# Side-chain recognition between a nanobody and a DUF2489 domain

The target was a DUF2489 domain-containing protein from Gammaproteobacteria: MDVKDQEKIIDTCQSLVNDDINFIEGCRQLVSLRNQLNLENDSDFLPFVGVASETDGYPEPSIRENFSSDYLKRIDEEVSDYIALVRPSIVDACSALISKYKVL

The starting binder was a nanobody (VHH): DVQLVESGGGLVQAGGSLRLSCAASGFTFEYAVMYWGRQAPGKGREWVSGISPGGITTAYASSVKGRFTISRDNAKNTLYLQMNNLKPEDTALYYCAKFSLSGGYFYYWGQGTQVTVSS

The two are predicted to dock like this:
Amino acid sequence: MDVKDQEKIIDTCQSLVNDDINFIEGCRQLVSLRNQLNLENDSDFLPFVGVASETDGYPEPSIRENFSSDYLKRIDEEVSDYIALVRPSIVDACSALISKYKVL
Amino acid sequence: DVQLVESGGGLVQAGGSLRLSCAASGFTFEYAVMYWGRQAPGKGREWVSGISPGGITTAYASSVKGRFTISRDNAKNTLYLQMNNLKPEDTALYYCAKFSLSGGYFYYWGQGTQVTVSS
Repeated sequence: MDVKDQEKIIDTCQSLVNDDINFIEGCRQLVSLRNQLNLENDSDFLPFVGVASETDGYPEPSIRENFSSDYLKRIDEEVSDYIALVRPSIVDACSALISKYKVL
Repeated sequence: DVQLVESGGGLVQAGGSLRLSCAASGFTFEYAVMYWGRQAPGKGREWVSGISPGGITTAYASSVKGRFTISRDNAKNTLYLQMNNLKPEDTALYYCAKFSLSGGYFYYWGQGTQVTVSS
């Protein structure tokens, strides 16, 4: 894994910590990076895998217009409650990855 | 195969206490947000409490806050609900639940354990 790949992991984690990225999409991006880089055995990614798995049916922003507003209102409320409970765990996981790949 | 099996329900006098347990299998419990819900006779399901994967962050319905405590033991794959100062209006079938939109748009729910609070 090269420095460019390490920077992608750190940047995504920092965006999650700063709330600069959609929370679910940020978790999905970290899972995608894990898979692309063959890091399936790295337990530091497991919290993001958990979120991505539990929210797999949650519409990404680009396809939300294909769903009724009543349906979106309902699932947005459920996902918002879920995020409030899981966010501290994800922030901690981001800090662990940032520390792991930080270059001095 | 997600499985959730509740236990610890029973008949108790008002002011009494019960501790509910939920044995979980078929998923990675320590990464899941877990919930308790309840259903009183003739009513819909009511959200009661939720807990983060690490067990640090908790939330409660206003009707139970200060009386109920949610907890988890990730080594035993078990969710708990300590219910104190029980009232007749707490009478319900209590379910543990796992949030998931994967493959569906529901929580996974157990079969429930009955709590009956006599006046």

The site was mostly helical. It included a largely nonpolar patch formed by target Tyr82, Leu85 and Val86, the acidic side chains of Glu54 and Glu78, and a loop bearing Gly57 and Tyr58. The nanobody's CDR1 and CDR2 loops lay against the patch, while CDR3 reached the acidic residues and the target loop.

Residues are numbered sequentially along each chain, not by an antibody convention, and all mutations were in the binder. The structures and the effects on binding were all computed by a prediction model, and none was measured at the bench.

## 1. S52G

The CDR2 mutation S52G made predicted binding much stronger. Serine and glycine alike only grazed target Leu85, so the contacts did not explain the gain. Removing the side chain may have relieved crowding or allowed a more suitable backbone conformation. This variant became the parent sequence, on which further mutations were made.

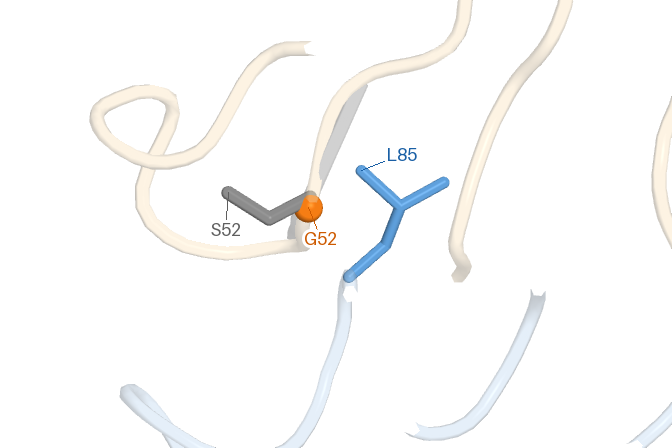
S52G beside target Leu85, with the old side chain in gray, the new residue in orange and the target in blue. These views use one predicted model apiece and draw its polar contacts as dashes; the text counts only contacts that most of the models share.

## 2. P53V

P53V, also in CDR2, was strongly disfavored by the calculation. Binder Pro53 had rested against target Val86 and Ser89, whereas valine reached only Ser89. The proline ring probably supplied both a nonpolar contact and a useful restraint on the loop, and it was retained.

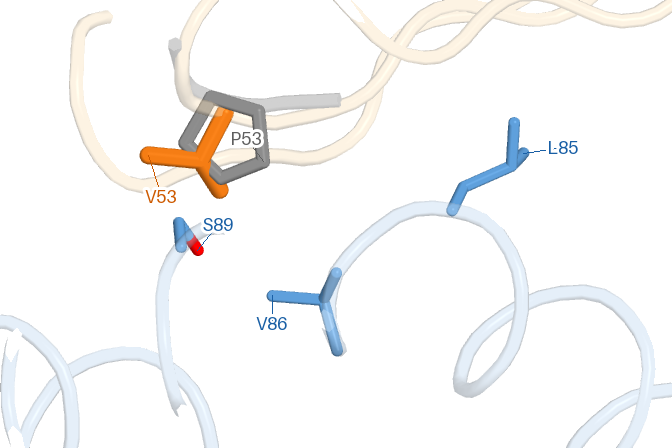
P53V with target Leu85, Val86 and Ser89.

## 3. Y31P and F99V

With Y31P in CDR1 and F99V in CDR3, predicted affinity decreased sharply. Binder Tyr31 had covered target Leu46 and Pro47, and binder Phe99 had lain among target Glu54, Glu78, Val79 and Tyr82. The variant could not be placed reliably on the target. Loss of aromatic surface was a plausible cause, but neither mutation was tested alone, and neither was kept.

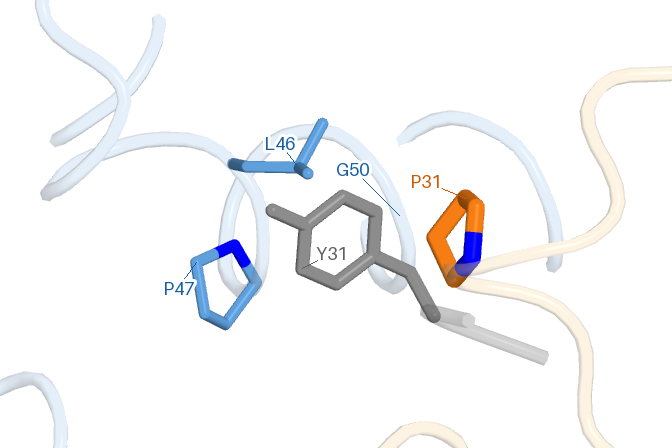
Y31P near target Leu46, Pro47 and Gly50.

## 4. Y31R and G50I

The pairing of Y31R with G50I was far inferior by the score and was set aside. No dependable binding geometry emerged. Arginine may have been a poor substitute for a ring against target Leu46 and Pro47, or isoleucine may have crowded the place where binder Gly50 had skimmed target Leu85.

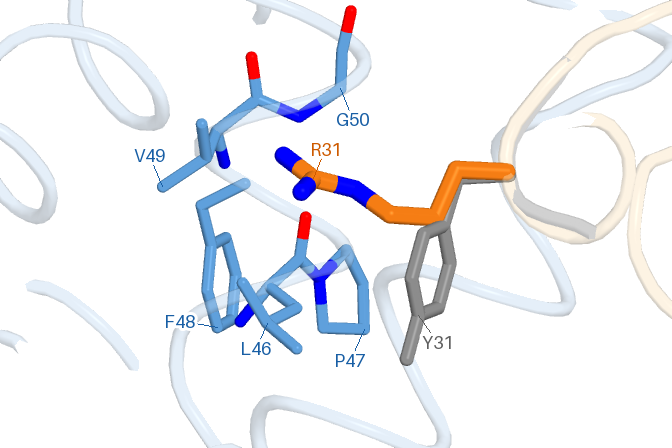
Y31R near target Leu46, Pro47 and Val49, with the variant superimposed on the pose of the parent sequence.

## 5. G50K and F99H

Predicted binding was much weaker with G50K and F99H, and the parent sequence stood. The model settled on no clear arrangement of the complex. In principle, lysine brought bulk and charge toward target Leu85, while histidine offered target Val79 and Tyr82 a smaller, more polar ring. Either could have been responsible.

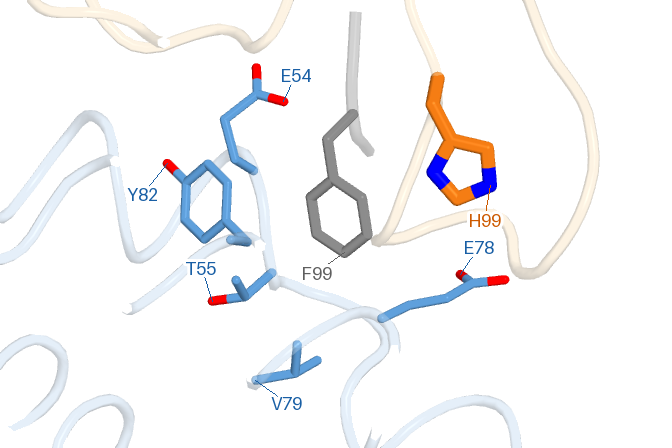
F99H among target Glu54, Glu78, Val79 and Tyr82.

## 6. T57L

T57L in CDR2 decreased predicted affinity and was not carried forward. Leucine preserved the threonine's contact with target Leu85 and added one with Pro88, so the contacts gave no reason for the decline. The smaller, polar, β-branched threonine may simply have suited the local structure better.

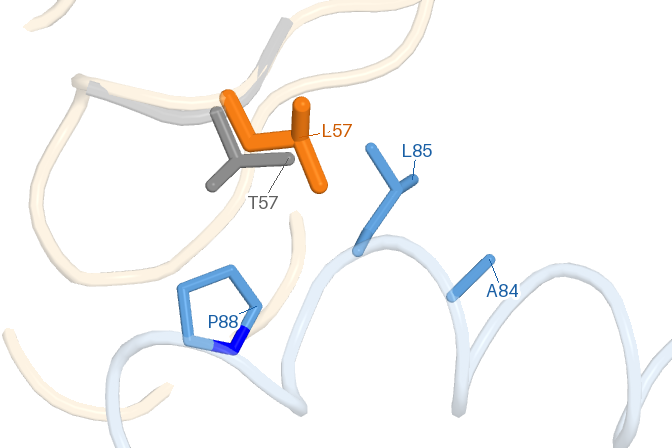
T57L alongside target Ala84, Leu85 and Pro88.

## 7. V33W and G50V

The calculation strongly disfavored V33W combined with G50V. Binder Val33 had sat on target Tyr82, Leu85 and Val86. Tryptophan kept only Val86 of these, spreading toward target Pro47, Val51 and Ile90 and hydrogen bonding to the Pro47 backbone. Binder Val50, like the glycine, hardly met target Leu85.

The nanobody shifted, and its Pro53 left target Val86 and Ser89 for Leu46. The added bulk appeared to have displaced a better fit, and both mutations were dropped.

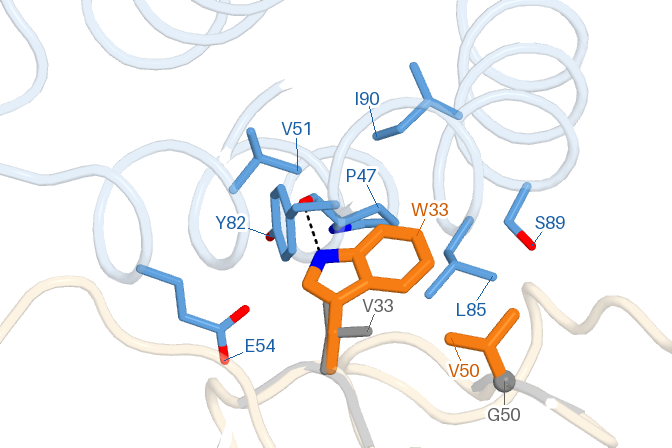
V33W and G50V with target Pro47, Glu54, Tyr82 and Leu85, the previous binder being overlaid on the new pose.

## 8. G52S and T57I

A variant carrying G52S and T57I showed a large decrease in predicted affinity and was discarded. Both binder positions had bordered target Leu85, but the new complex was too uncertain to interpret. Given variant 1, the return of serine could have sufficed, leaving the effect of isoleucine unknown.

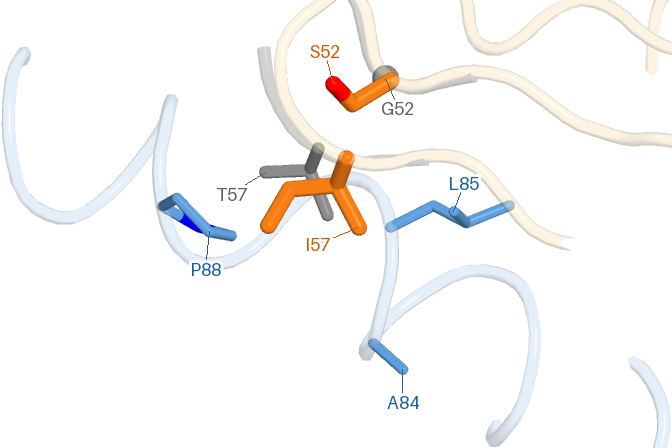
T57I and G52S near target Ala84, Leu85 and Pro88.

## 9. L101I and Y105E

Together, the CDR3 mutations L101I and Y105E were strongly favored by the calculation. Binder Ile101 reproduced the leucine's main-chain hydrogen bonds to target Glu54 and Gly57 and its packing against Gly57, Tyr58 and Ile75. Neither tyrosine nor glutamate at binder position 105 made a persistent contact, although binder Phe106 newly met target Glu78.

A subtle reseating of CDR3 was possible, but the gain could not be assigned to either mutation. Both entered the parent sequence.

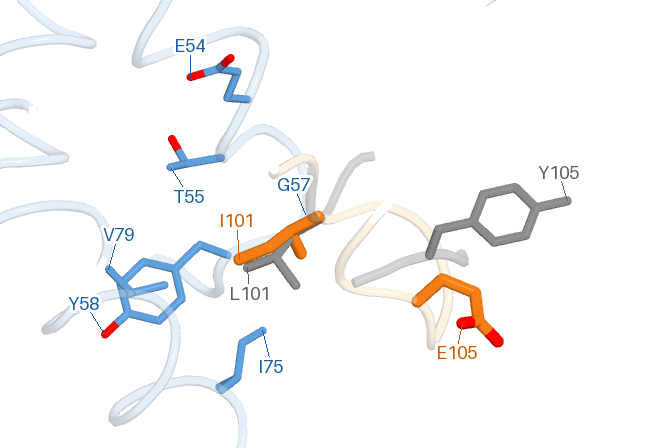
L101I and Y105E with target Glu54, Gly57, Tyr58 and Ile75.

## 10. V33H and F99Y

V33H with F99Y gave much weaker predicted binding. Binder His33 hydrogen bonded to target Glu54 and Ser89 but gave up Tyr82 and Leu85. Binder Tyr99 bonded to the backbone of target Glu78 and stayed on Tyr82, losing the rest of the phenylalanine's packing. The nanobody also moved on the site. New polar bonds apparently failed to repay the lost nonpolar fit, and the pair was rejected.

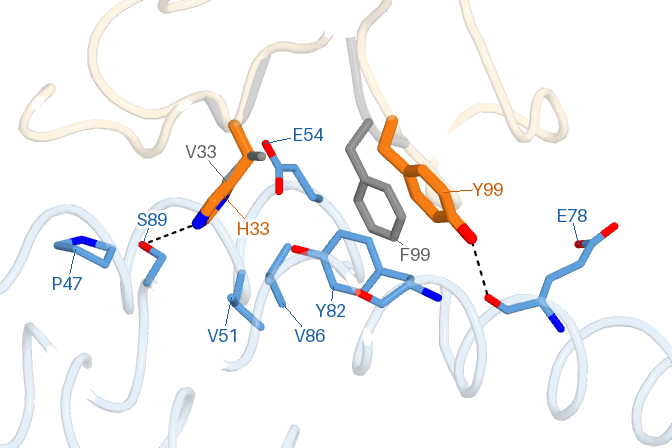
V33H and F99Y with target Glu54, Glu78, Tyr82 and Ser89, the previous binder being overlaid on the new pose.

## 11. G54D and A59N

Predicted affinity increased when G54D and A59N were introduced into CDR2. Binder Gly54 had lacked a stable partner, whereas Asp54 formed a backbone hydrogen bond with target Ser89. Binder Asn59 lay against target Leu85, which alanine had only brushed, and binder Thr57 now reached target Pro88. Fuller coverage of this helix probably helped, though the separate contributions were unresolved. Both mutations joined the parent sequence.

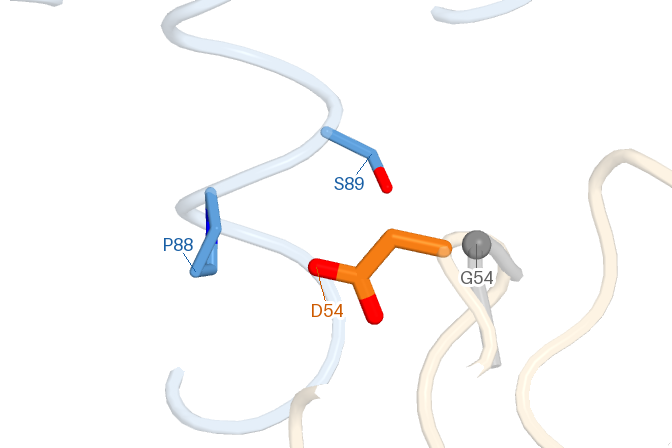
G54D beside target Pro88 and Ser89.

## 12. F99R and Y107F

The variant with F99R and Y107F was inferior by the score. Binder Arg99 formed a salt bridge with target Glu78 and a hydrogen bond to its backbone, but lacked the ring's contacts with target Glu54 and Val79. Without its hydroxyl, binder residue 107 lost its hydrogen bond to Glu78 and nearly all contact with it. The new ion pair seemingly did not offset these losses, and neither mutation was adopted.

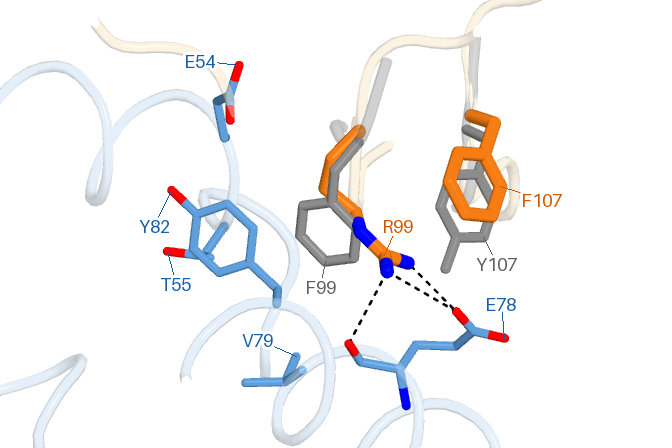
F99R and Y107F with target Glu54, Glu78, Val79 and Tyr82.

## 13. N59W and I101R

N59W and I101R together weakened predicted binding greatly, leaving the parent sequence in place. Despite its size, binder Trp59 made only glancing contact with target Leu85. Binder Arg101 held the main-chain bond to target Glu54 but lost the packing against Gly57, Tyr58 and Ile75. Nearby, binder Phe106 parted from target Tyr71 and Arg74, and binder Tyr107 no longer bonded to target Glu78.

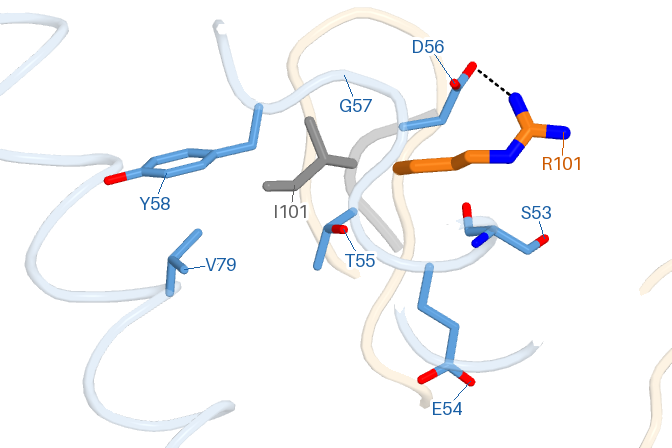
I101R near target Glu54, Gly57 and Tyr58.

## 14. I101R

On its own, I101R was disfavored by the calculation. Arginine made main-chain bonds to target Glu54 and Gly57 and a hydrogen bond to Tyr71, yet the isoleucine's packing was again lost, as was the bond from binder Tyr107 to target Glu78. The position seemed to prefer a compact hydrophobe, and isoleucine stayed. The steeper decline in variant 13 suggested that N59W had carried an additional cost.

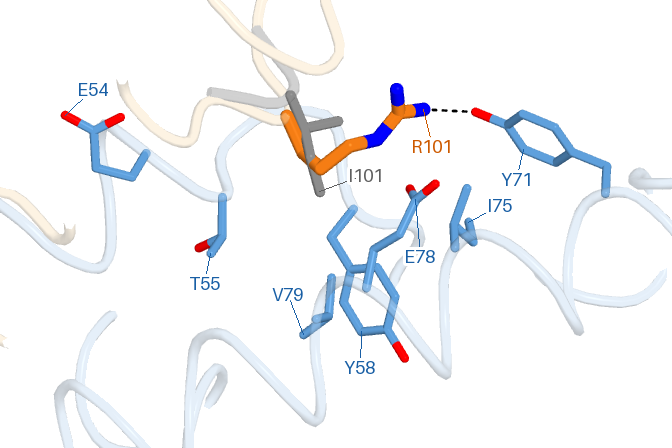
I101R among target Glu54, Tyr58, Tyr71 and Ile75.

## 15. G52I and N59M

Combining G52I with N59M caused a steep decrease in predicted affinity, and neither was retained. No trustworthy pose was obtained. A branched side chain at binder position 52 may have been hard to accommodate near target Leu85, although replacing binder Asn59 could also have mattered.

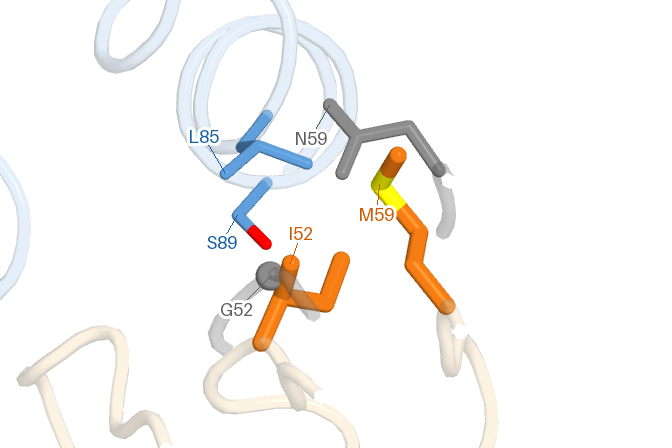
G52I and N59M with target Leu85 and Ser89.

## 16. G52S

The single reversion G52S was far inferior by the score. Serine touched target Leu85 and Ser89 only lightly, but binder Pro53 lost target Ser89 and binder Thr57 lost target Pro88. Binder Asp54 gained a hydrogen bond to Ser89 while coming close to the like charge of target Asp92. Even a small side chain thus appeared to disturb the seating of CDR2, in keeping with variant 1, and glycine remained.

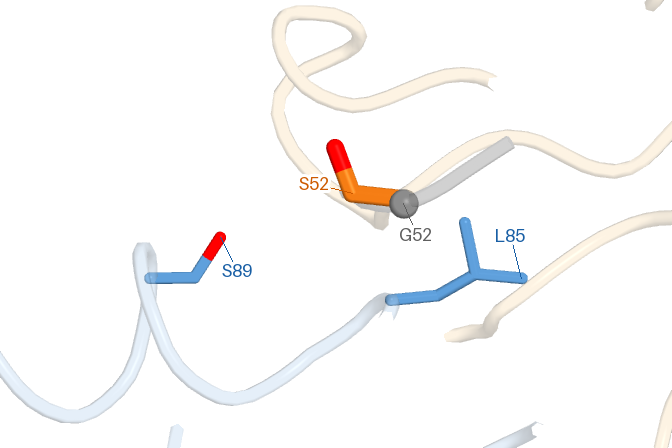
G52S beside target Leu85 and Ser89.

## 17. D54I and S100M

Predicted binding was weaker with D54I and S100M. Binder Ile54 leaned on target Ser89 without the aspartate's backbone hydrogen bond, and binder Thr57 lost target Pro88. Binder Met100 made fuller contact with target Glu54 than serine had. The losses in CDR2 may have outweighed that addition, but the mutations were not separated, and neither was kept.

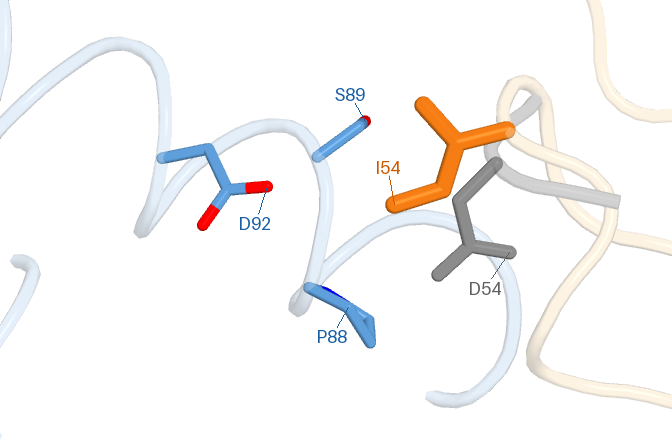
D54I near target Pro88, Ser89 and Asp92.

## The best design and the preferences of the site

Variant 11 ranked highest in the series: DVQLVESGGGLVQAGGSLRLSCAASGFTFEYAVMYWGRQAPGKGREWVSGIGPDGITTNYASSVKGRFTISRDNAKNTLYLQMNNLKPEDTALYYCAKFSISGGEFYYWGQGTQVTVSS

It carried S52G, G54D, A59N, L101I and Y105E. Its interface was modelled with confidence, and its predicted binding was much stronger than that of the starting nanobody.

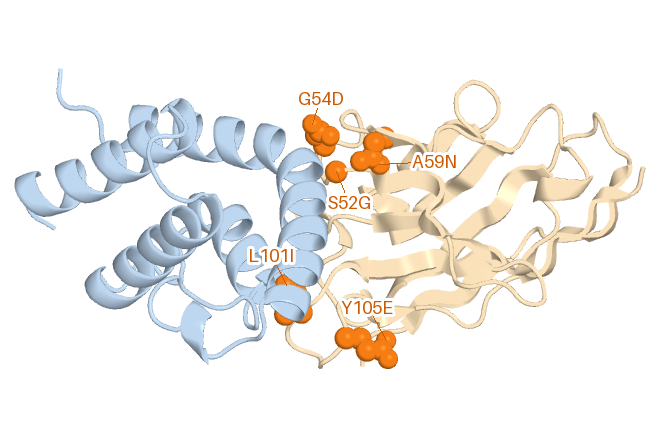
The whole final complex, with the target in pale blue, the binder in pale orange and the side chains that differ from the start as orange spheres.

The predictions favored close, largely nonpolar coverage of target Tyr82, Leu85 and Val86, centered on a compact Val33 and an aromatic Phe99 in the binder and supported by Tyr35. Binder Tyr31 extended the interface to target Leu46 and Pro47. Positions 31, 33 and 99 were changed only in double mutants, and Tyr35 not at all, so their individual requirements remained tentative.

In CDR2, the clearest preferences were glycine at 52 and proline at 53, followed by threonine over leucine at 57. The short polar residues Asp54 and Asn59 were favored as a pair. In CDR3, the calculations preferred an aliphatic residue at 101, with its main chain bonded to target Glu54 and its side chain against target Tyr58 and Ile75. Binder Ile101 was favored jointly with Glu105. The best design met target Glu54 with a salt bridge from binder Lys98, and target Glu78 with a hydrogen bond from binder Tyr107 and packing from Phe106.

The predictions argued against a side chain at binder position 52 and arginine at 101. They also disfavored every combination that enlarged 33 or 50 or replaced Tyr31 or Phe99. New hydrogen bonds and salt bridges did not rescue variants that gave up established packing.